Target, a plasmid stabilization protein from Spirosomataceae (possibly one domain of it): MKVEFDESFEKSIKKLKDPKIKAKLIDLIELLEEVNTVQTIPNIKKMQGFQSFYRIRMGDYRVGFELTDPTTILLIMVAHRKEIYRYFP

Starting nanobody: QVQLVESGGGLVQAGGSLRLSCGASGTFLNIFYMGWYRQASGKQRELVASIIDGTIIRYADSVKGRFTISRDNAKNTVYLQMNSLKPEDTAVYYCKALLSNNGLYGIYWGQGTQVTVSS

Folding the sequences together gives this model.
Amino acid sequence: MKVEFDESFEKSIKKLKDPKIKAKLIDLIELLEEVNTVQTIPNIKKMQGFQSFYRIRMGDYRVGFELTDPTTILLIMVAHRKEIYRYFP
Amino acid sequence: QVQLVESGGGLVQAGGSLRLSCGASGTFLNIFYMGWYRQASGKQRELVASIIDGTIIRYADSVKGRFTISRDNAKNTVYLQMNSLKPEDTAVYYCKALLSNNGLYGIYWGQGTQVTVSS
């Protein structure tokens, strides 16, 4: 799928300090580029109460995104599971 | 508007060296990730080396100790120094970047450069 990201995602990446989490994020982005549908993404959930917002579990971190059309993922945020739902969606 | 341009590929004998370059064109670039990938004929593309956030370096096991990735921030350029080359290193080498250009964010791939290692 096509993967895009915005300013909020850029800011959330800059807050990440753990090199292992940064590397996992890059690996996840590569997976997202390769899949044809969001249904094949492991550890994915649709955000309840929202039409096109999803989150992916990546260890203790969550990656939030919007499906802006059937083939395009807009990455919005990466944050610790305790923090992400204060700001995402 | 943003283009990644690879250079430095070519034909080299086993045991030889090559240095690949990848320059990112554009203004006001903020580069989060640059990496080198390769694809041998009939095989899947694989990560060779990458720089995350300008400081975190990763290598594929098959190239550790032989290849060195480096970045020149002033030129928005990443290099891959390839030493002790083997026939198994023969592939098209691609540059990838995750960057923002004046508030526009994206994932960019270069067109690739051929590396051929003869015995």
């Amino acid at each position: 799928m096509k993967v895009e990201f915005d300013e909020s995602f850029e800011k959330s990446i800059k807050k990440l300090k753990d090199p292992k989490i940064k590397a996992k994020l890059i690996d996840l982005i590569e997976l997202l580029e390769e899949v044809n549908t969001v249904q094949t993404i492991p550890n994915i959930k649709k955000m309840q109460g929202f039409q096109s917002f999803y989150r992916i579990r990546m260890g203790d971190y969550r990656v939030g995104f919007e499906l802006t059309d059937p083939t395009t993922i807009l990455l919005i945020m990466v944050a610790h599971r305790k923090e992400i739902y204060r700001y995402f969606p | 508007q943003v283009q990644l341009v690879e250079s430095g590929g070519g034909l080299v004998q086993a045991g030889g060296s090559l240095r690949l370059s990848c320059g990112a064109s554009g203004t006001f670039l903020n580069i989060f990730y640059m990496g080198w990938y390769r694809q041998a004929s009939g095989k899947q593309r694989e990560l060779v080396a990458s720089i995350i956030d300008g400081t975190i370096i990763r290598y594929a096991d098959s190239v550790k100790g032989r290849f060195t990735i480096s970045r020149d921030n002033a030129k928005n350029t990443v290099y891959l120094q390839m030493n002790s080359l083997k026939p198994e290193d023969t592939a098209v080498y691609y540059c990838k970047a995750l960057l923002s250009n004046n508030g526009l964010y994206g994932i960019y791939w270069g067109q690739g450069t051929q590396v051929t290692v003869s015995s």

The site is mostly helical. The target offers nonpolar side chains (Val3, Phe5, Ile13, Pro19, Ala23, Ile26, Ile29), acidic ones (Glu7, Glu10, Asp27, Glu30, Glu33) and the basic Lys22. All structures and outcomes here are computed, and none has been tested experimentally.

Numbering is sequential along each chain, not by an antibody scheme. All mutations are in the binder, and each mutant is made from and compared with the parent sequence, the best design so far.

What happens with Asn30 to Glu and Ile52 to Arg? Asn30 in CDR1 hydrogen-bonds to target Glu10, and Ile52 in CDR2 lies against target Lys22, Ala23 and Ile26.

Prediction: The calculation strongly disfavors the mutant and finds no reliable pose. Both new charges may meet like charges on the target.

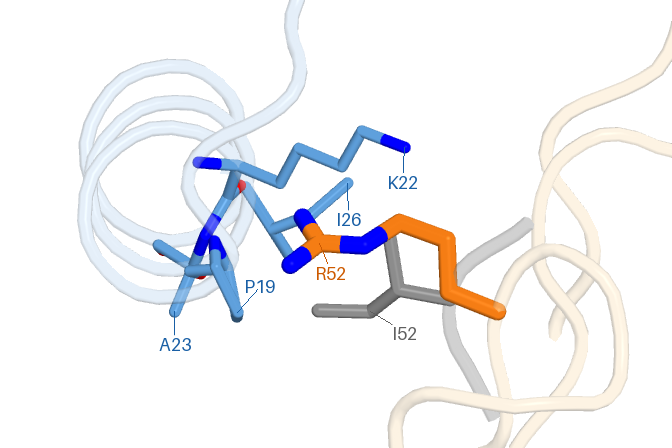
Ile52 to Arg overlaid on the parent pose, with the old side chain gray, the new one orange and target Pro19, Lys22, Ala23 and Ile26 blue. In every panel, a dashed line is a polar contact in that particular model; a bond that most other predictions lack is treated as absent in the text.

How do Tyr33 to Phe and Ile52 to Ala fare? Tyr33 in CDR1 shares target Ile26 with Ile52.

Prediction: The modelled interface deteriorates sharply, leaving the binder's placement uncertain. Alanine may open a cavity, though the missing hydroxyl could also matter.

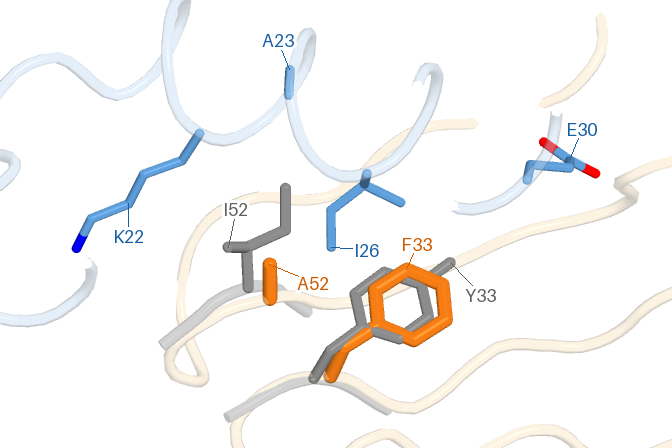
Tyr33 to Phe and Ile52 to Ala, with target Lys22, Ala23, Ile26 and Glu30.

What about Leu98 to Gly and Ser100 to Arg in CDR3? Leu98 rests on target Phe5, while Ser100 grazes target Glu10.

Prediction: The mutant is disfavored, with no dependable pose. Arginine might suit the acidic neighbor, but glycine removes a nonpolar contact and probably loosens the loop.

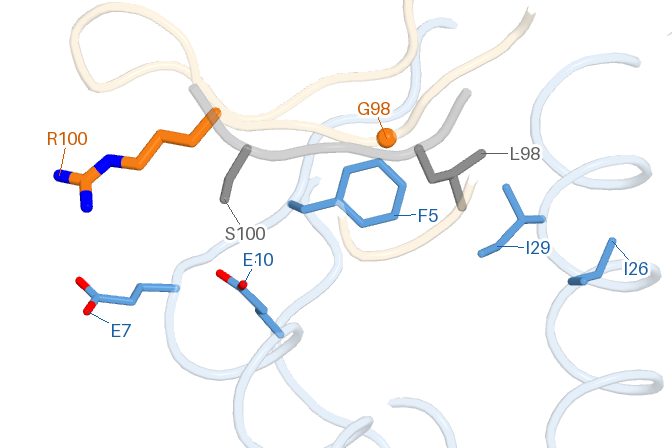
Leu98 to Gly and Ser100 to Arg, with target Phe5, Glu7 and Glu10.

What follows from Ile56 to Val and Lys96 to Thr? Ile56 in CDR2 touches target Pro19 and Lys22, and Lys96 in CDR3 forms salt bridges with target Glu30 and Glu33.

Prediction: This pair is heavily disfavored and cannot be placed with confidence. Short, neutral threonine cannot form those bridges, plausibly a greater cost than trimming isoleucine.

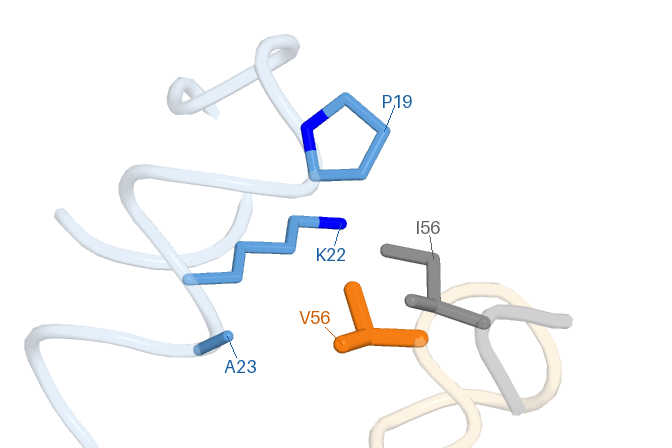
Ile56 to Val, with target Pro19, Lys22 and Ala23.

What do Leu99 to Lys and Gly106 to Tyr do? Both original CDR3 residues only brush target Phe5.

Prediction: The modelled interface deteriorates greatly, and no clear pose emerges. Such light contacts do not explain this; the added charge or bulk may disturb the loop's shape.

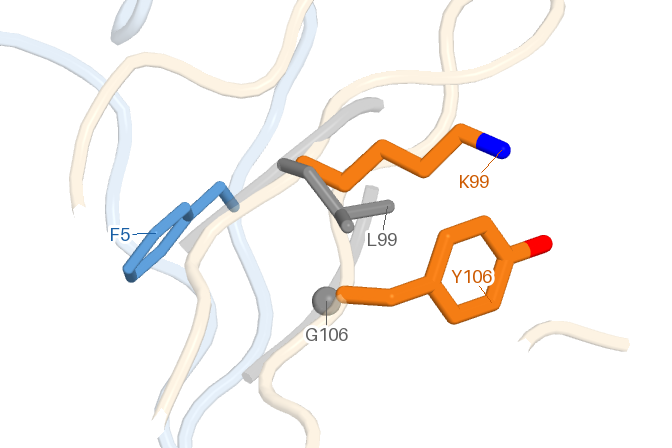
Leu99 to Lys and Gly106 to Tyr, with target Phe5.

How does Ile52 to Leu combine with Ser100 to Arg? Ile52 meets the target helix around Ala23, and Ser100 skims target Glu10.

Prediction: The calculation disfavors the pair, and the docking is unresolved. Isoleucine's branching may matter, or arginine may fit poorly.

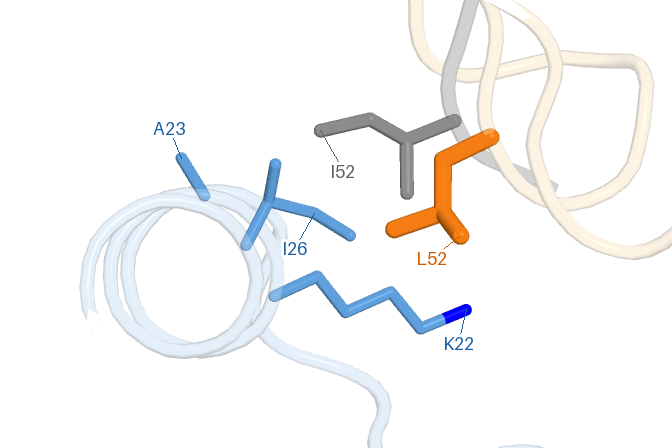
Ile52 to Leu, with target Lys22, Ala23 and Ile26.

What comes of Phe32 to Trp and Leu99 to Ile? Phe32 in CDR1 has no consistent target contact, and Leu99 just reaches target Phe5.

Prediction: The calculation is essentially indifferent, and the parent sequence stays. Trp32 reaches target Phe5, Ile13, Ile26 and Ile29, while Ile99 makes no lasting contact. Binder Ile107 gains target Phe5, and binder Ile56 loses target Lys22. Added contact need not mean a better design.

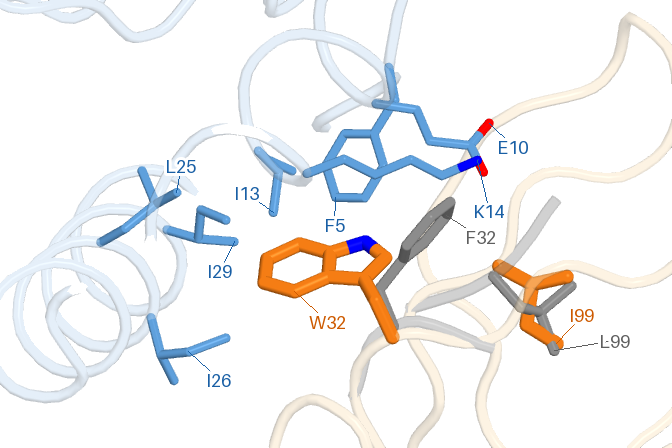
Phe32 to Trp and Leu99 to Ile, with target Phe5, Ile13, Ile26 and Ile29.

What about Leu98 to Asp and Tyr105 to Arg? Both original residues touch target Phe5. Tyr105 in CDR3 also lies along target Asp6, Glu7 and Glu10, hydrogen-bonding to the last.

Prediction: The mutant is strongly disfavored and lacks a trustworthy pose. Burying charges against the target's aromatic ring is probably costly.

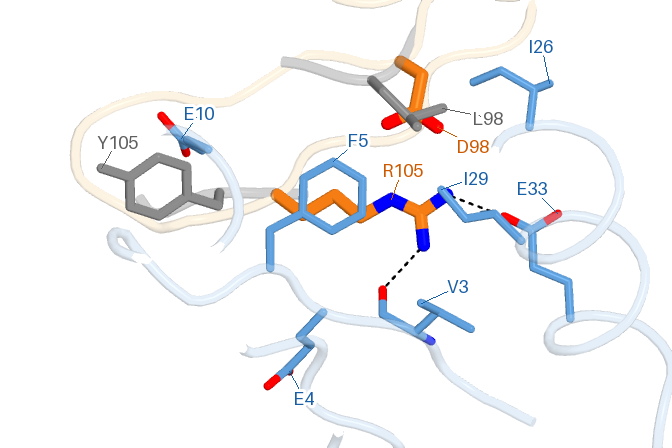
Leu98 to Asp and Tyr105 to Arg, with target Phe5, Glu10 and Ile29.

How do Ile52 to Thr and Leu98 to Tyr fare? Ile52 covers target Lys22, Ala23 and Ile26, and Leu98 meets target Phe5.

Prediction: The modelled interface deteriorates severely, with no settled arrangement. Threonine offers less nonpolar surface, and tyrosine may be too large for its space.

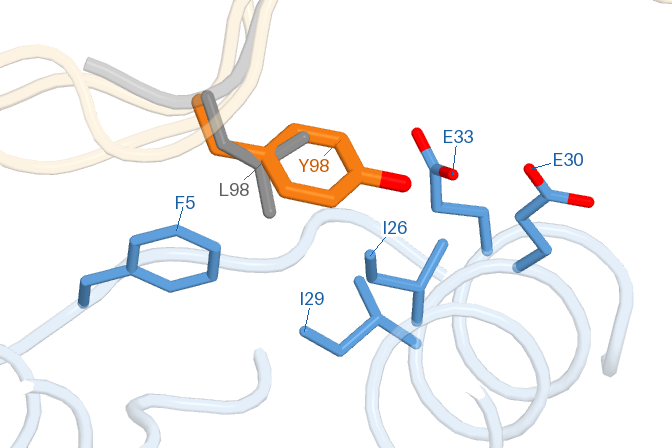
Leu98 to Tyr, with target Phe5, Ile26 and Ile29.

What happens with Ile52 to Gln and Asp53 to Gln? Both original residues engage target Lys22, Asp53 through a salt bridge.

Prediction: The calculation heavily disfavors this mutant and cannot position it reliably. Polarity at a nonpolar contact and the lost charge pair could both contribute.

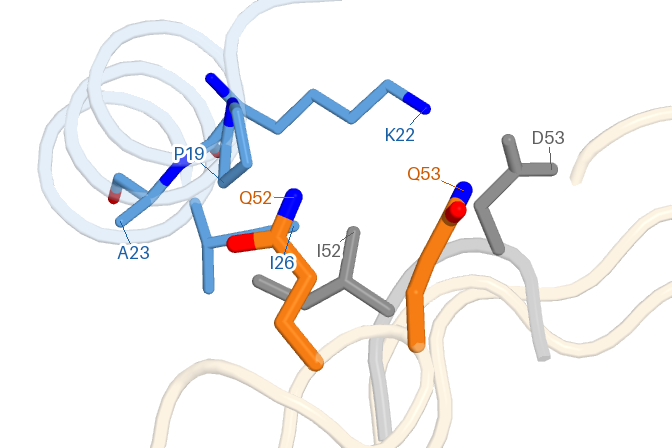
Ile52 to Gln and Asp53 to Gln, with target Lys22, Ala23 and Ile26.

What follows from Tyr33 to Leu and Lys96 to Pro? Tyr33 leans on target Ile26, and Lys96 pairs with target Glu30 and Glu33.

Prediction: The mutant is strongly disfavored, its pose uncertain. Proline removes the charge, as threonine did, and may strain the backbone. Losing the ring at position 33 may add to this.

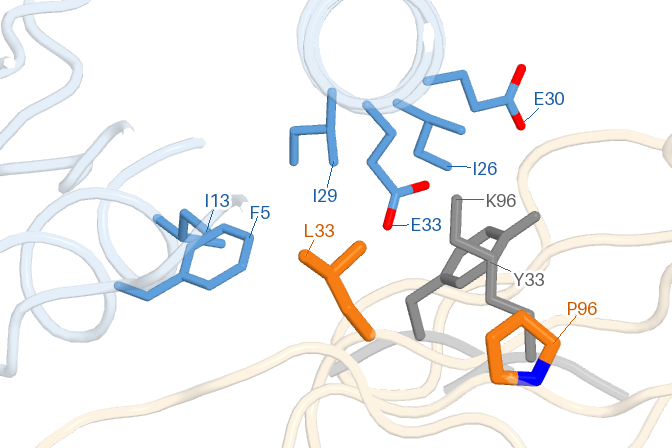
Tyr33 to Leu and Lys96 to Pro, with target Ile26, Glu30 and Glu33.

What do Ile56 to Phe and Ile57 to Lys do? Ile56 touches target Pro19 and Lys22, while its CDR2 neighbor has no regular target contact.

Prediction: The modelled interface improves greatly, and this mutant becomes the parent sequence. Phe56 rests on target Pro19, and Lys57 stays unengaged. Binder Phe32 and Asp53 now press against target Lys22, and binder Ser100 hydrogen-bonds to target Glu10. Binder Ile52, Arg58 and Tyr105 lose target Ile26, Ala23 and Asp6, respectively. Aromatic rings stack well on proline, which may explain the gain, but neither mutation is tested alone.

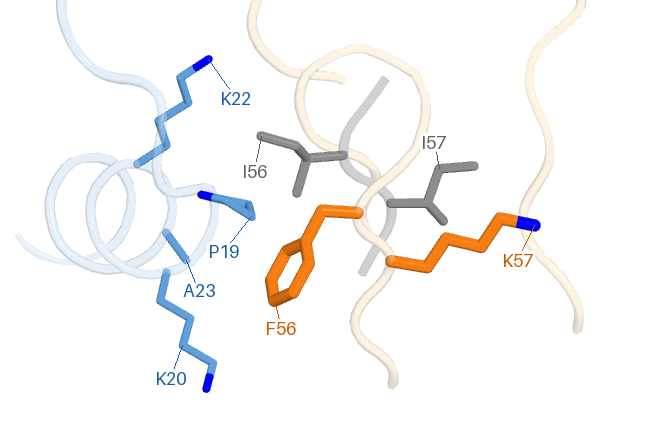
Ile56 to Phe and Ile57 to Lys, with target Pro19, Lys20, Lys22 and Ala23.

What about Asp53 to Asn and Arg58 to Lys? These CDR2 residues form salt bridges with target Lys22 and Asp27, respectively.

Prediction: The calculation strongly disfavors the pair. Asn53 still touches and hydrogen-bonds to target Lys22, and Lys58 keeps the bridge to target Asp27. A neutral hydrogen bond may be a poor substitute for a charge pair, though arginine's shape could also count.

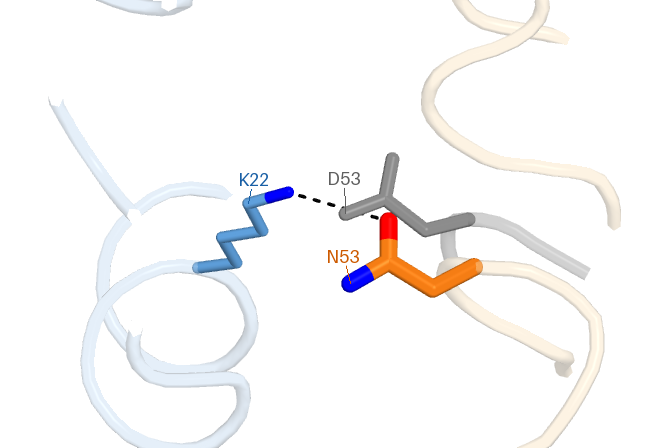
Asp53 to Asn, with target Lys22.

How do Phe28 to Gly and Ile107 to Leu fare? Phe28 in CDR1 makes no persistent target contact, and Ile107 in CDR3 sits against target Val3, Phe5 and Glu33.

Prediction: The mutant is favored and becomes the parent sequence. Leu107 keeps those contacts and adds target Ile29, while Gly28 remains unengaged. Binder Tyr105 gains target Phe9, and binder Ser100 loses its hydrogen bond. Leucine may fit this nonpolar patch better, although glycine could help by reshaping CDR1.

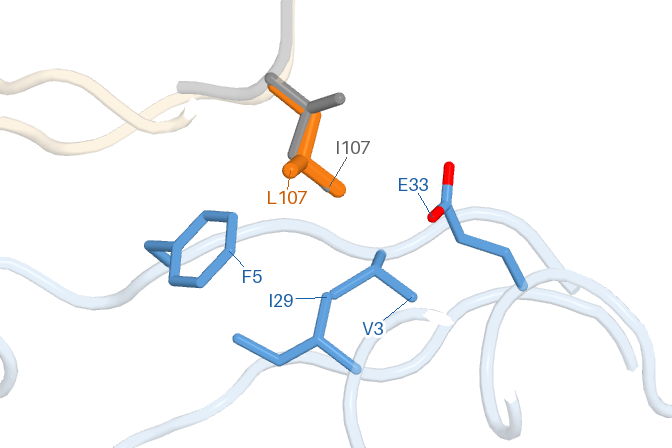
Ile107 to Leu, with target Val3, Phe5, Ile29 and Glu33.

What comes of Leu98 to Thr and Leu104 to Trp? These CDR3 leucines contact target Phe5 and Glu7, respectively.

Prediction: The modelled interface deteriorates sharply, without a convincing pose. Threonine may cover target Phe5 poorly, or tryptophan may crowd the loop.

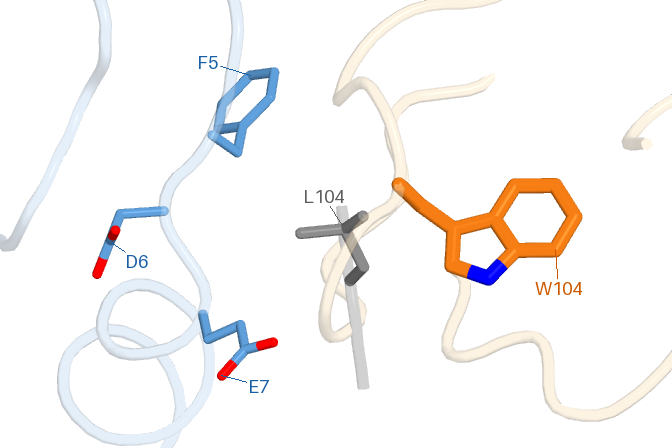
Leu104 to Trp overlaid on the parent pose, with target Phe5, Asp6 and Glu7.

What happens with Phe32 to Tyr and Asp53 to Asn? Phe32 now nestles against target Ile13, Lys22 and Ile26, and Asp53 pairs with that lysine.

Prediction: The mutant is heavily disfavored. Tyr32 keeps the contacts and hydrogen-bonds to the backbone of target Lys22, but Asn53 hardly reaches that residue. Both Asn53 mutants lose the salt bridge, making that the likelier cause.

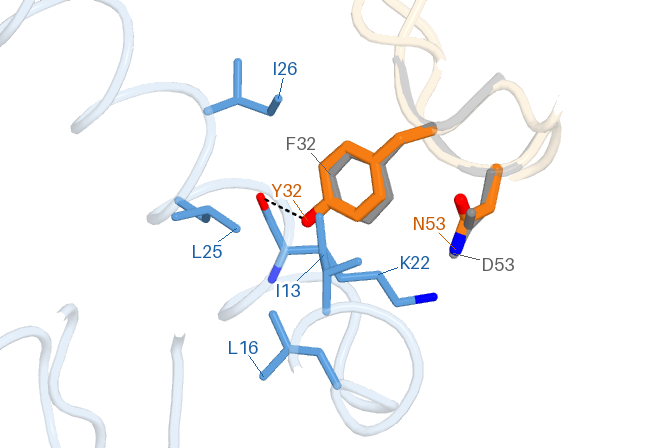
Phe32 to Tyr and Asp53 to Asn, with target Ile13, Lys22 and Ile26.

What follows from Phe56 to His and Leu107 to Phe? Phe56 covers target Pro19, and Leu107 meets target Val3, Phe5, Ile29 and Glu33.

Prediction: The calculation strongly disfavors the pair. His56 retains target Pro19, but Phe107 loses target Val3. Binder Tyr37 loses its packing against target Glu30, although binder Ser100 regains its hydrogen bond. Histidine may be too polar, or phenylalanine too bulky.

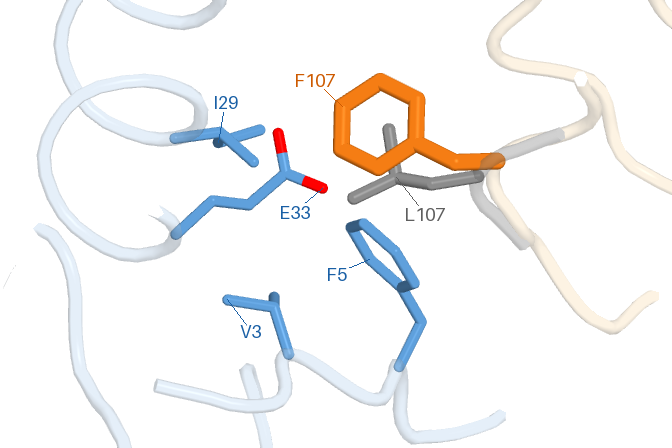
Leu107 to Phe, with target Val3, Phe5, Ile29 and Glu33.

The best design, strongly favored over the start and with a confidently predicted interface, carries Phe28 to Gly, Ile56 to Phe, Ile57 to Lys and Ile107 to Leu: QVQLVESGGGLVQAGGSLRLSCGASGTGLNIFYMGWYRQASGKQRELVASIIDGTFKRYADSVKGRFTISRDNAKNTVYLQMNSLKPEDTAVYYCKALLSNNGLYGLYWGQGTQVTVSS

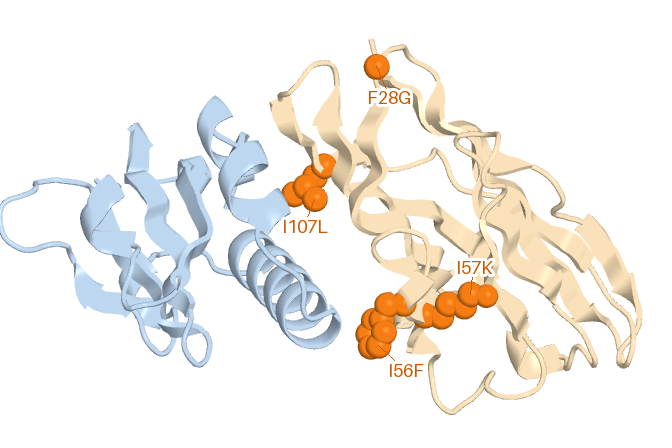
The final complex, with the target pale blue, the binder pale orange and the mutated side chains as orange spheres.

The predictions favor a binder with closely fitted nonpolar side chains. Leu98, Tyr105 and Leu107 surround target Phe5, aromatic Phe32 and Tyr33 cover target Ile26, Ile52 meets target Lys22 and Ala23, and Phe56 lies on target Pro19. They also favor complementary charges: Asp53 for target Lys22, Arg58 for target Asp27, and Lys96 for target Glu30 and Glu33, with framework Tyr37 hydrogen-bonding to target Glu30.

Because the mutations come in pairs, preferences at single positions remain inferences. With that limit, the predictions argue against neutralizing the salt bridges, placing charge on the nonpolar patch, or changing the size and shape of binder Ile52 and Leu98.